# Antibody Fv substitutions against Arabidopsis At1g05835

The target is the uncharacterized protein At1g05835 from Arabidopsis thaliana.

Target sequence: AICEGKSSEPAVRQTQVKWREGKKFRVEVMNKCPMCPIINLRLKCQGFPQSLVDPTFLRVLSSSAGNCVVNDGLPLSPMQTLSFNYSNTHQFALRPLSWSFQCE

Starting Fv, with each chain numbered sequentially: VH: EVQLVQSGAEVKKPGASVKVSCKASGYNFTTGVIHWVRQAPGQGLEWIGGIYPKEGITKYRRKFQGRVTMTADTSTSTVYMELSSLRSEDTAVYYCTRVDLSLHHLPFDYWGQGTLVTVSS VL: DVQVTQSPSSLSASVGDRVTITCRSSQSLQYRNGNKYLSWYLHKPGKAPQLLIYGASNRASGVPDRFSGSGSGTDFTLTISSLQPEDFATYYCLQYYGSRWTFGQGTKVEIK

Backbone model:
Amino acid sequence: AICEGKSSEPAVRQTQVKWREGKKFRVEVMNKCPMCPIINLRLKCQGFPQSLVDPTFLRVLSSSAGNCVVNDGLPLSPMQTLSFNYSNTHQFALRPLSWSFQCE
Amino acid sequence: EVQLVQSGAEVKKPGASVKVSCKASGYNFTTGVIHWVRQAPGQGLEWIGGIYPKEGITKYRRKFQGRVTMTADTSTSTVYMELSSLRSEDTAVYYCTRVDLSLHHLPFDYWGQGTLVTVSS
Amino acid sequence: DVQVTQSPSSLSASVGDRVTITCRSSQSLQYRNGNKYLSWYLHKPGKAPQLLIYGASNRASGVPDRFSGSGSGTDFTLTISSLQPEDFATYYCLQYYGSRWTFGQGTKVEIK
């Protein structure tokens, strides 16, 4: 089926962008499917506090279980990147957890 | 200047296959998806399917599944659409058209000139 | 597959007339975030189709102000506020959510 290969797994990339009163990290979440919107995208986000990010970008469902929803589960278009920043002393691990492609 | 240039008209007998080419220029071929749309005489526009040339990913309208194959040659920036088991109702002008993935909300923005395929006994 | 149906199938009009074409979808083309996956094309014999409206209401680059789109859910409208000689053509809506896209059957706008 379309976009079921490993190369279509959504991408999460973090880069450190500023030094001021701590560290700032830019998070980029990308739908790597060239044909289908992605919905219900969740990240593994162990320990990530909701206070660091606007919930419309990343909503923490369970900090202890590490379950966060991207974009309130709303579609990202083919190849669309959602970007947001957070400030913290260390970088959190953020990895894709689950998602669906709307190819039908 | 984005251009999509298609191969010339074809005349085929029922049961044969046809392969239409679409050569793209004027944009980064790897950021686009090429789709195919046809119009039979006296009929409206009909979407056939699309291909992402960079990875060879394809999706076809269910009606054409099993009869259509789309391929791409990235070295020549060319997409091909092959339709097999031709019938008289496949007589149509076939268009290739582009979606630019960097423009997330735009559907087909540039079109080829069209290729007439005539299927007759 | 999502079905889309246009009305009318054809109409006759004069230069200067206001023209309204509708498109109805078998399922909603609107997501909760407001995105609407409906577009409009103009097509003249011997020419490639031309994009007019995307996202139900956004005019494509270079398209004159007299073209406007509206609608939500399953019901969408293309309006030409004052028909010009170059606007006599066939108009198509296209639903473009997911990977399987569907055109309406077309509306032919003819000179009266």
């Amino acid at each position: 089926a379309i976009c079921e290969g490993k190369s279509s797994e959504p991408a999460v990339r973090q880069t450190q962008v500023k030094w001021r009163e701590g560290k700032k990290f830019r998070v980029e979440v990308m739908n790597k499917c060239p044909m289908c919107p992605i919905i219900n995208l969740r990240l593994k986000c162990q320990g990530f506090p909701q206070s660091l990010v606007d919930p419309t970008f990343l909503r923490v469902l369970s900090s202890s279980a590490g379950n966060c929803v991207v974009n309130d589960g709303l579609p990202l278009s083919p190849m669309q990147t959602l970007s947001f920043n957070y400030s913290n002393t260390h970088q959190f691990a953020l990895r894709p957890l689950s998602w669906s492609f709307q190819c039908e | 200047e984005v251009q999509l240039v298609q191969s010339g008209a074809e005349v085929k007998k029922p049961g044969a296959s046809v392969k239409v080419s679409c050569k793209a220029s004027g944009y980064n071929f790897t950021t686009g998806v090429i789709h195919w749309v046809r119009q039979a005489p006296g009929q409206g526009l009909e979407w056939i399917g699309g291909i992402y040339p960079k990875e060879g990913i394809t999706k076809y309208r269910r009606k054409f599944q099993g009869r259509v194959t789309m391929t791409a040659d990235t070295s020549t920036s060319t997409v091909y659409m092959e339709l097999s088991s031709l019938r008289s109702e496949d007589t149509a002008v076939y268009y290739c058209t582009r979606v630019d993935l960097s423009l997330h909300h735009l559907p087909f923005d540039y079109w080829g000139q069209g290729t007439l395929v005539t299927v007759s006994s | 597959d999502v079905q889309v149906t246009q009305s009318p199938s054809s109409l006759s009009a004069s230069v200067g007339d206001r023209v309204t074409i509708t498109c109805r979808s078998s399922q909603s083309l609107q997501y909760r975030n407001g995105n609407k996956y409906l577009s409009w094309y103009l097509h003249k014999p011997g020419k490639a189709p031309q994009l007019l409206i995307y996202g139900a209401s956004n005019r494509a680059s270079g398209v004159p102000d007299r073209f406007s789109g509206s609608g939500s859910g399953t019901d969408f409208t293309l309006t030409i506020s004052s028909l010009q000689p170059e606007d006599f053509a066939t108009y198509y809506c296209l639903q473009y959510y997911g990977s399987r896209w569907t055109f309406g059957q077309g509306t032919k706008v003819e000179i009266k």

All structures, and all verdicts on whether a substitution helps, harms or preserves binding, are computed rather than measured.

## VH L101F + VL W101Y

When VH L101F + VL W101Y is modeled, the complex is stabilized, and both substitutions are carried forward. In CDR-H3, Leu101 rests against target Pro34 and Met79. Phenylalanine keeps those partners and also reaches target Pro78, plausibly because a broad aromatic face suits proline rings. VL position 101, in CDR-L3, makes no lasting contact with either side chain. The phenylalanine is the likelier contributor, but this mutant does not separate the two.

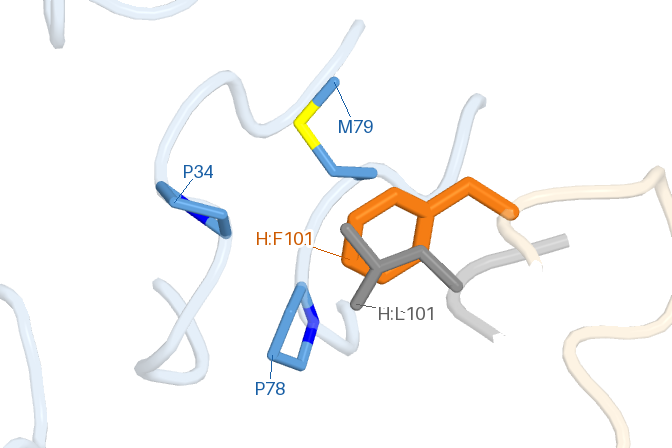
VH L101F beside target Pro34, Pro78 and Met79, with the old side chain gray, the new one orange and the target residues blue. These views use one predicted model apiece and draw its polar contacts as dashes; the discussion ignores those that don't recur across predictions.

## VL R100T

VL R100T is predicted to enhance affinity and joins the best design so far. Arg100 in CDR-L3 forms a salt bridge with target Glu104, whereas threonine has no persistent partner. Elsewhere, VH Glu55 gains a hydrogen bond to target Ser7, and VL Arg32 settles against target Asp72. Salt bridges often repay little of the cost of desolvating and ordering their side chains, which may explain why this one is dispensable.

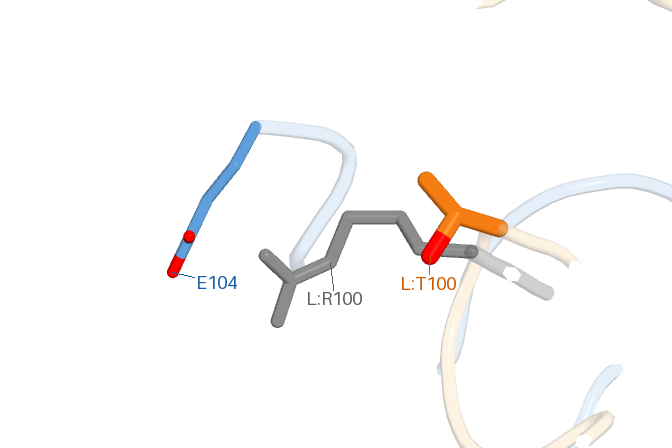
VL R100T with target Glu104.

## VL Y31M

VL Y31M, within CDR-L1, probably disfavors binding in the model, so tyrosine stays. Its ring lies along target Pro75, Leu76 and Ser77, while methionine meets only Pro75. VL Arg32 also loses its salt bridge to target Asp72, although VH His105 gains hydrogen bonds to the target. A flexible chain may cover this loop less well than a flat ring.

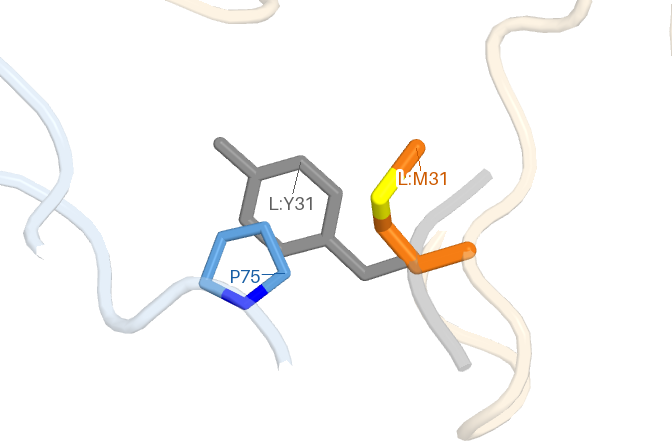
VL Y31M with target Pro75, the old binder superposed on the new pose.

## VH E55K

Modeling VH E55K leaves the complex about as stable as before, and the mutant is set aside. Glu55 in CDR-H2 hydrogen-bonds to target Ser7, which lysine only grazes. New hydrogen bonds run from VH His105 and VL Tyr31 to the target backbone. Either these compensate, or the Ser7 bond is worth little.

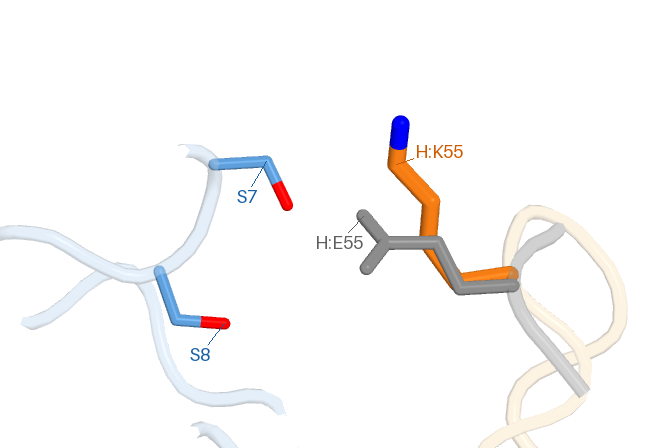
VH E55K with target Ser7 and Ser8.

## VH V33Y + VH I57Y + VL G98W

The prediction for VH V33Y + VH I57Y + VL G98W is sharply reduced affinity, and none is kept. Beforehand, VH Val33 (CDR-H1) touches target Met35, VH Ile57 (CDR-H2) touches target Pro34, and VL Gly98 (CDR-L3) skims target Met35, Pro37 and Pro78. The mutant cannot be placed reliably on the target. Three large rings may overcrowd this region, though no single one can be blamed.

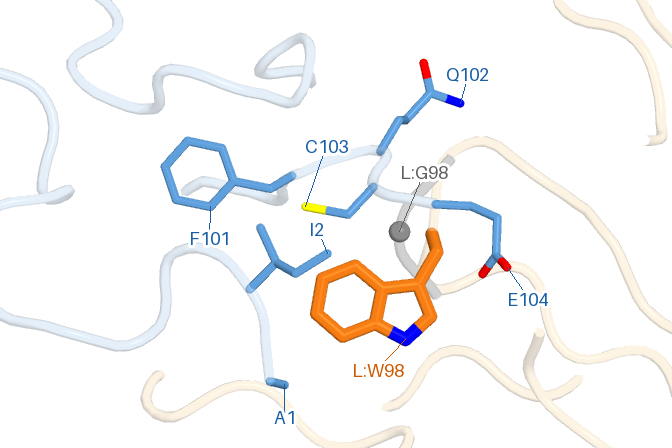
VL G98W with target Ala1, Ile2 and Phe101 through Glu104, the old binder superposed on the new pose.

## VH G50N + VH Y52I

VH G50N + VH Y52I, within CDR-H2, strongly disfavors predicted binding and is dropped. Gly50 lies just within reach of target Met35, and Tyr52 leans on target Pro34. The mutant's binding mode is too uncertain to assign contacts. Asparagine may intrude where space is scarce, isoleucine may be a poor substitute for a ring against proline, or both.

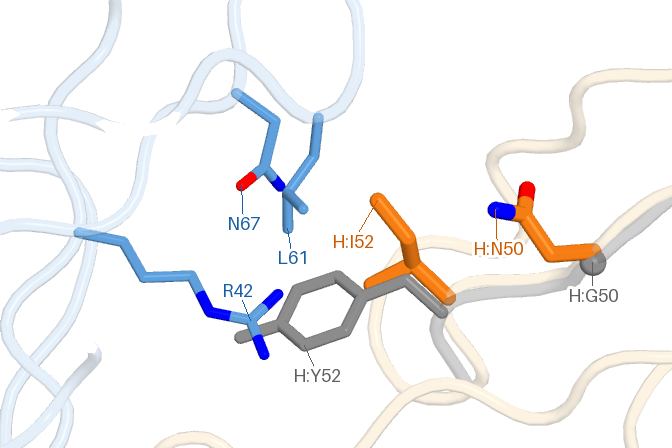
VH Y52I and VH G50N with target Arg42, Leu61 and Asn67, the old binder superposed on the new pose.

## VH S102R + VH H105G

When VH S102R + VH H105G is modeled, stability is essentially unaffected, and neither is adopted. Position 102 in CDR-H3 has no regular target partner as serine or arginine. Glycine removes the contact between His105 and target Met79, while neighboring VH Leu106 picks up target Pro78. The histidine appears dispensable.

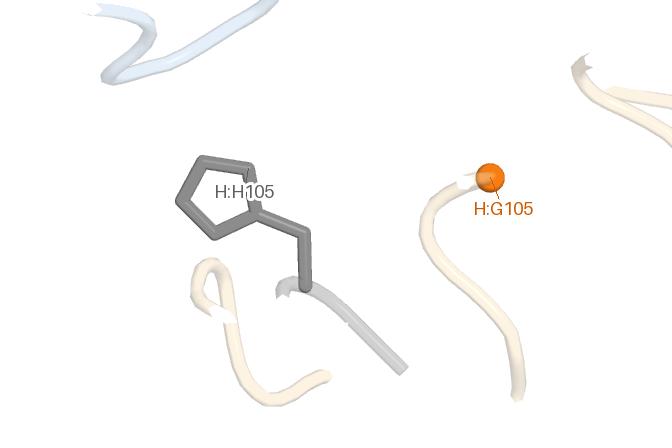
VH H105G, the old binder superposed on the new pose, with no target residue near enough to draw.

## VH P107A + VL N58T

VH P107A + VL N58T is computed to be affinity-neutral and is not retained. Neither position, in CDR-H3 and CDR-L2 respectively, engages the target consistently before or after. Elsewhere, VL Tyr31 gains hydrogen bonds to the target backbone and VH Glu55 loses its bond to target Ser7, with no evident net effect.

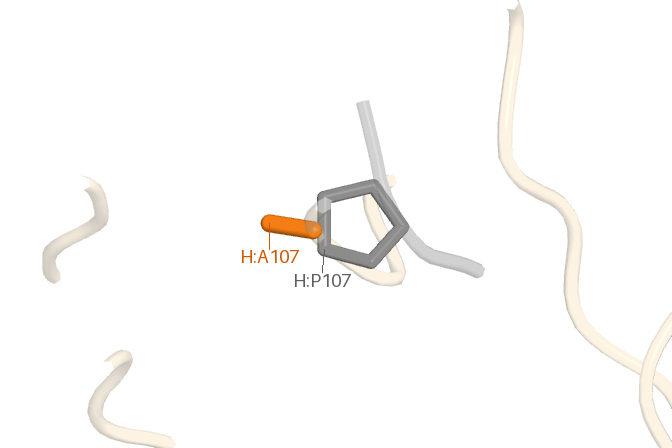
VH P107A, with no target residue near enough to draw.

## VH T31D + VH E55L + VH H105L

VH T31D + VH E55L + VH H105L, spread across the VH CDRs, heavily disfavors modeled binding and is discarded. Position 31 has no stable contact either way. Leu55 gives up the hydrogen bond to target Ser7, and Leu105 leaves target Met79 and merely brushes Gln80. VL Tyr31 and Arg32 also lose their packing against target Pro75 and Leu74. Earlier mutants shed the Ser7 and Met79 contacts harmlessly, so those losses alone do not explain so large a drop.

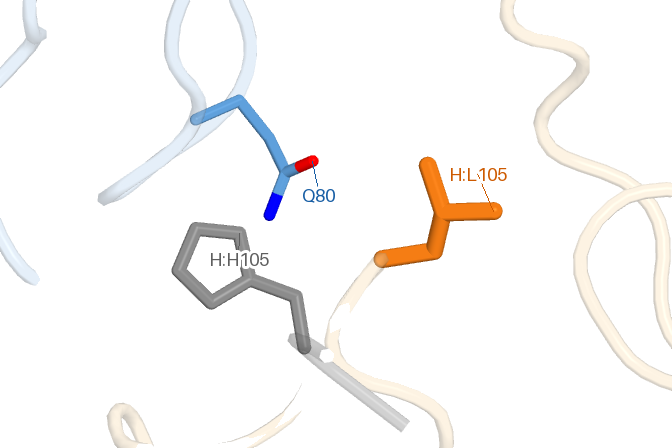
VH H105L with target Gln80, the old binder superposed on the new pose.

## VH E55K + VL Y96F

With VH E55K + VL Y96F, the modeled complex is destabilized, so the best design so far stands. VH Lys55 again forfeits the bond to target Ser7, and VL position 96 in CDR-L3 holds no steady contact with either ring. VH Lys59 loses its hydrogen bond to the backbone of target Cys103, and VL Arg32 stops packing against target Asp72 and Leu74. Since E55K alone is neutral, removing the tyrosine hydroxyl seems to carry an indirect cost in this setting.

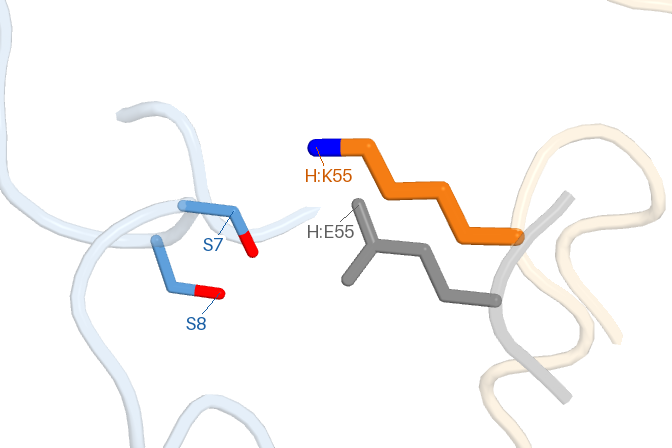
VH E55K with target Ser7 and Ser8.

## VH E55K + VL L29F + VL Y96F

VH E55K + VL L29F + VL Y96F is predicted to enhance affinity, and all three enter the best design so far. Leu29 in CDR-L1 has no lasting target contact, but Phe29 reaches target Pro37 and Gln102. VL Phe96 now meets target Pro37 and Pro78, and VL Arg32 gains hydrogen bonds to target Thr56 and Asn71. VH Lys55 still only grazes target Ser7.

L29F is the sole difference from the preceding mutant, so it accounts for the reversal in this background. The larger ring may reseat the VL loops against the target's prolines. Whether it would help without the other two substitutions is untested.

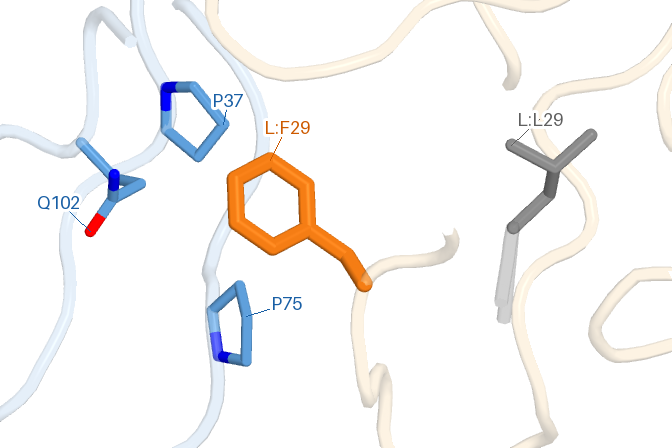
VL L29F with target Pro37, Pro75 and Gln102, the old binder superposed on the new pose.

## VL Y31N + VL R32T

VL Y31N + VL R32T, within CDR-L1, has a neutral influence on predicted binding and is not taken up. Asn31 touches target Leu74 in place of Pro75 and Ser77. Thr32 just skims target Pro75, giving up arginine's hydrogen bonds to target Thr56 and Asn71 and its salt bridge to Asp72. VL Asn33 gains contacts with target Pro75 and Gln102, which suggests that the loop has another workable arrangement.

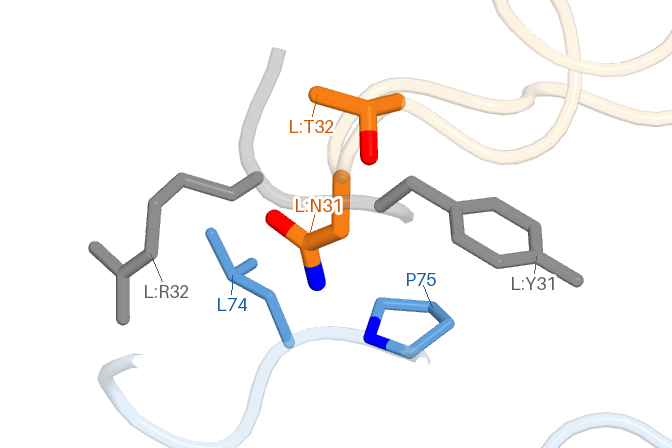
VL R32T and VL Y31N with target Leu74 and Pro75, the old binder superposed on the new pose.

## VH Y52W + VL Y31M

When VH Y52W + VL Y31M is modeled, the complex is greatly destabilized, and both tyrosines stay. VH Tyr52 sits against target Pro34 and VL Tyr31 against target Pro75 and Ser77, whereas the mutant finds no trustworthy pose. Y31M is already a probable liability in an earlier background, and tryptophan may be too bulky beside Pro34, but their shares cannot be separated.

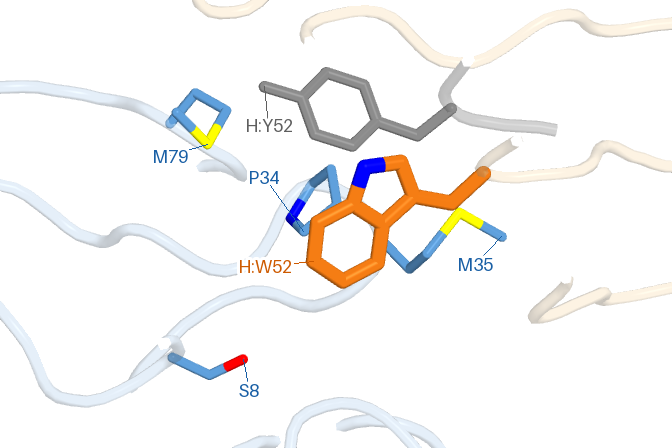
VH Y52W with target Ser8, Pro34, Met35 and Met79.

## VL R32H

VL R32H is computed to reduce affinity and is not kept. Histidine preserves the contact with target Leu74 but loses the polar bonds to target Thr56, Asn71 and Asp72. VL Phe29 also parts from target Pro37 and Gln102. The Thr32 mutant loses these same contacts without penalty, so they do not by themselves explain the decline.

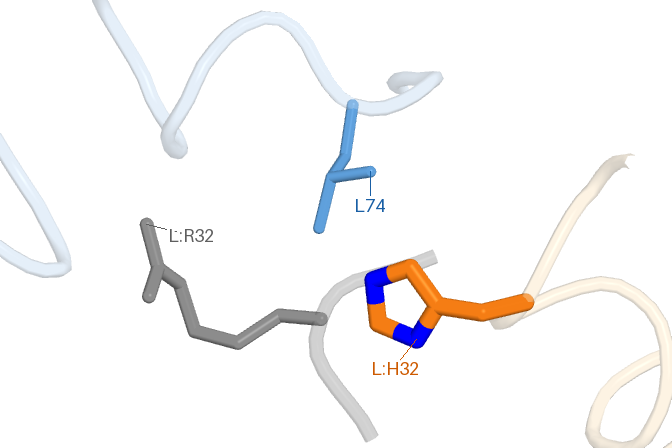
VL R32H with target Leu74, the old binder superposed on the new pose.

## VH T31E + VH H105F + VL Y101W

VH T31E + VH H105F + VL Y101W has little influence on modeled binding, leaving the best design so far unchanged. VH position 31 and VL position 101 remain without regular partners. Unlike histidine in this background, VH Phe105 lies against target Ser77, Pro78 and Gln80, and its backbone hydrogen-bonds to Gln80. Meanwhile VL Phe29 loses its contacts and VL Tyr31 leaves target Pro75, so gains in CDR-H3 may be offset in CDR-L1.

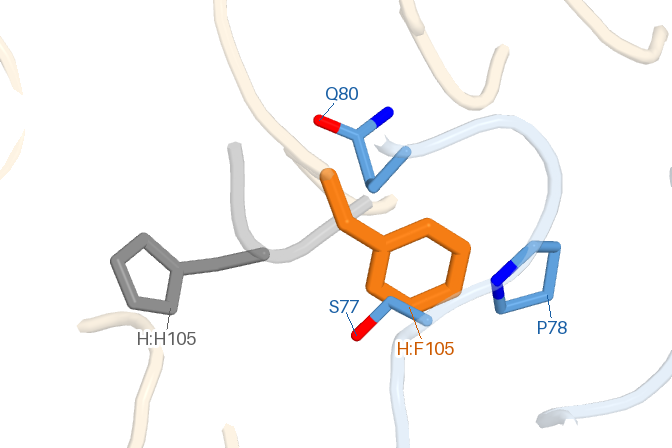
VH H105F with target Ser77, Pro78 and Gln80.

## VH K55D

Modeling VH K55D leaves stability about the same, and lysine is retained. Lysine's glancing touch on target Ser7 disappears with aspartate, while VH Arg62 gains a salt bridge to target Glu104. Together with the neutral E55K mutant, this suggests that the sign of the charge at VH position 55 matters little.

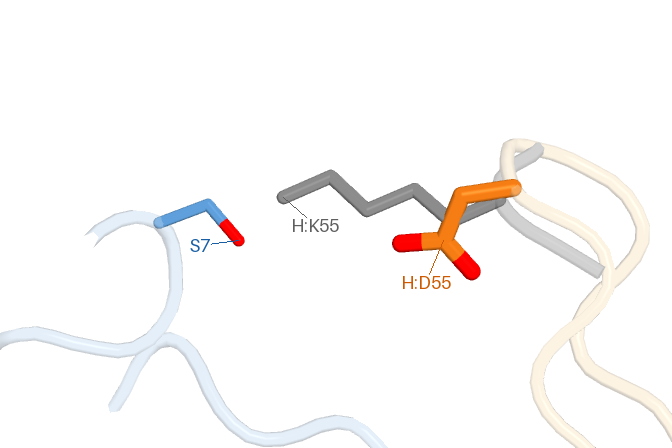
VH K55D with target Ser7.

## VL R32E

VL R32E is predicted to be affinity-neutral, so arginine stays. Glutamate gives up the bonds to target Thr56, Asn71 and Asp72 and only brushes Pro75 and Gln102. VL Phe29 again loses its contacts, while VL Tyr31 gains target Gln102 and VL Lys36 bonds to the backbone of target Pro75. Tolerance of a charge reversal implies that arginine's network is replaceable, however extensive it looks.

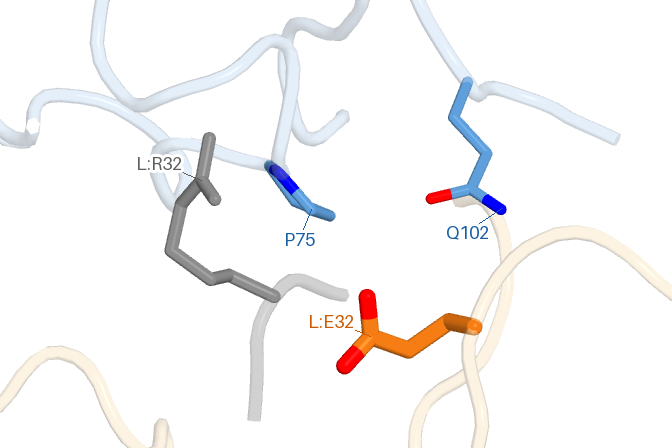
VL R32E with target Pro75 and Gln102, the old binder superposed on the new pose.

## VH E55K + L101F with VL L29F + Y96F + R100T + W101Y

The best design overall carries these six substitutions. It is predicted to bind far better than the starting Fv, and its interface is modeled with confidence.

Final sequence: VH: EVQLVQSGAEVKKPGASVKVSCKASGYNFTTGVIHWVRQAPGQGLEWIGGIYPKKGITKYRRKFQGRVTMTADTSTSTVYMELSSLRSEDTAVYYCTRVDFSLHHLPFDYWGQGTLVTVSS VL: DVQVTQSPSSLSASVGDRVTITCRSSQSFQYRNGNKYLSWYLHKPGKAPQLLIYGASNRASGVPDRFSGSGSGTDFTLTISSLQPEDFATYYCLQFYGSTYTFGQGTKVEIK

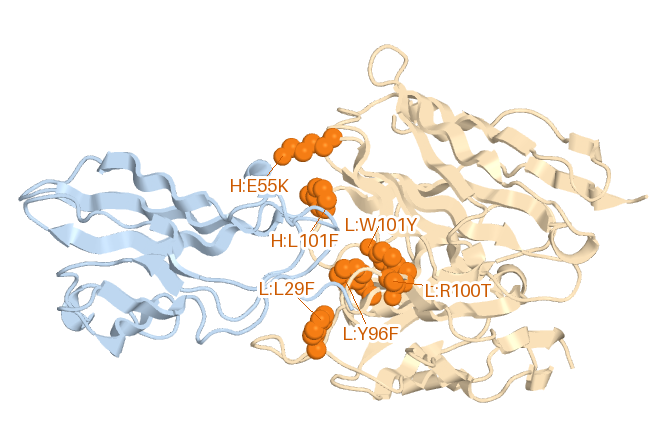
The whole final complex, with the target pale blue, the binder pale orange and the side chains that differ from the start as orange spheres.

The predictions favor aromatic and other nonpolar side chains against the target's prolines and methionines. VH Phe101 spans target Pro34, Pro78 and Met79, while VH Val33, Tyr52 and Ile57 cover target Pro34 and Met35. VL Phe29 and Phe96 meet target Pro37 and are best kept together, although the direct contacts of Phe29 can be traded for others. VL Tyr31 and Tyr37 line the target loop at Pro75 and Ser77.

Among polar contacts, VL Ser99 bonds to the backbone of target Cys103, and VH Lys59 pairs with target Glu104, though neither is tested by substitution. Threonine is favored over arginine at VL position 100, even at the cost of a salt bridge. Either charge is tolerated at VH position 55 and VL position 32.

The predictions argue against histidine at VL position 32 and probably methionine at VL position 31. The largest predicted losses all come from combined substitutions, so the cautions apply to groups: avoid VH T31D + E55L + H105L, the pairs that replace VH Tyr52, and large rings placed together at VH positions 33 and 57 and VL position 98.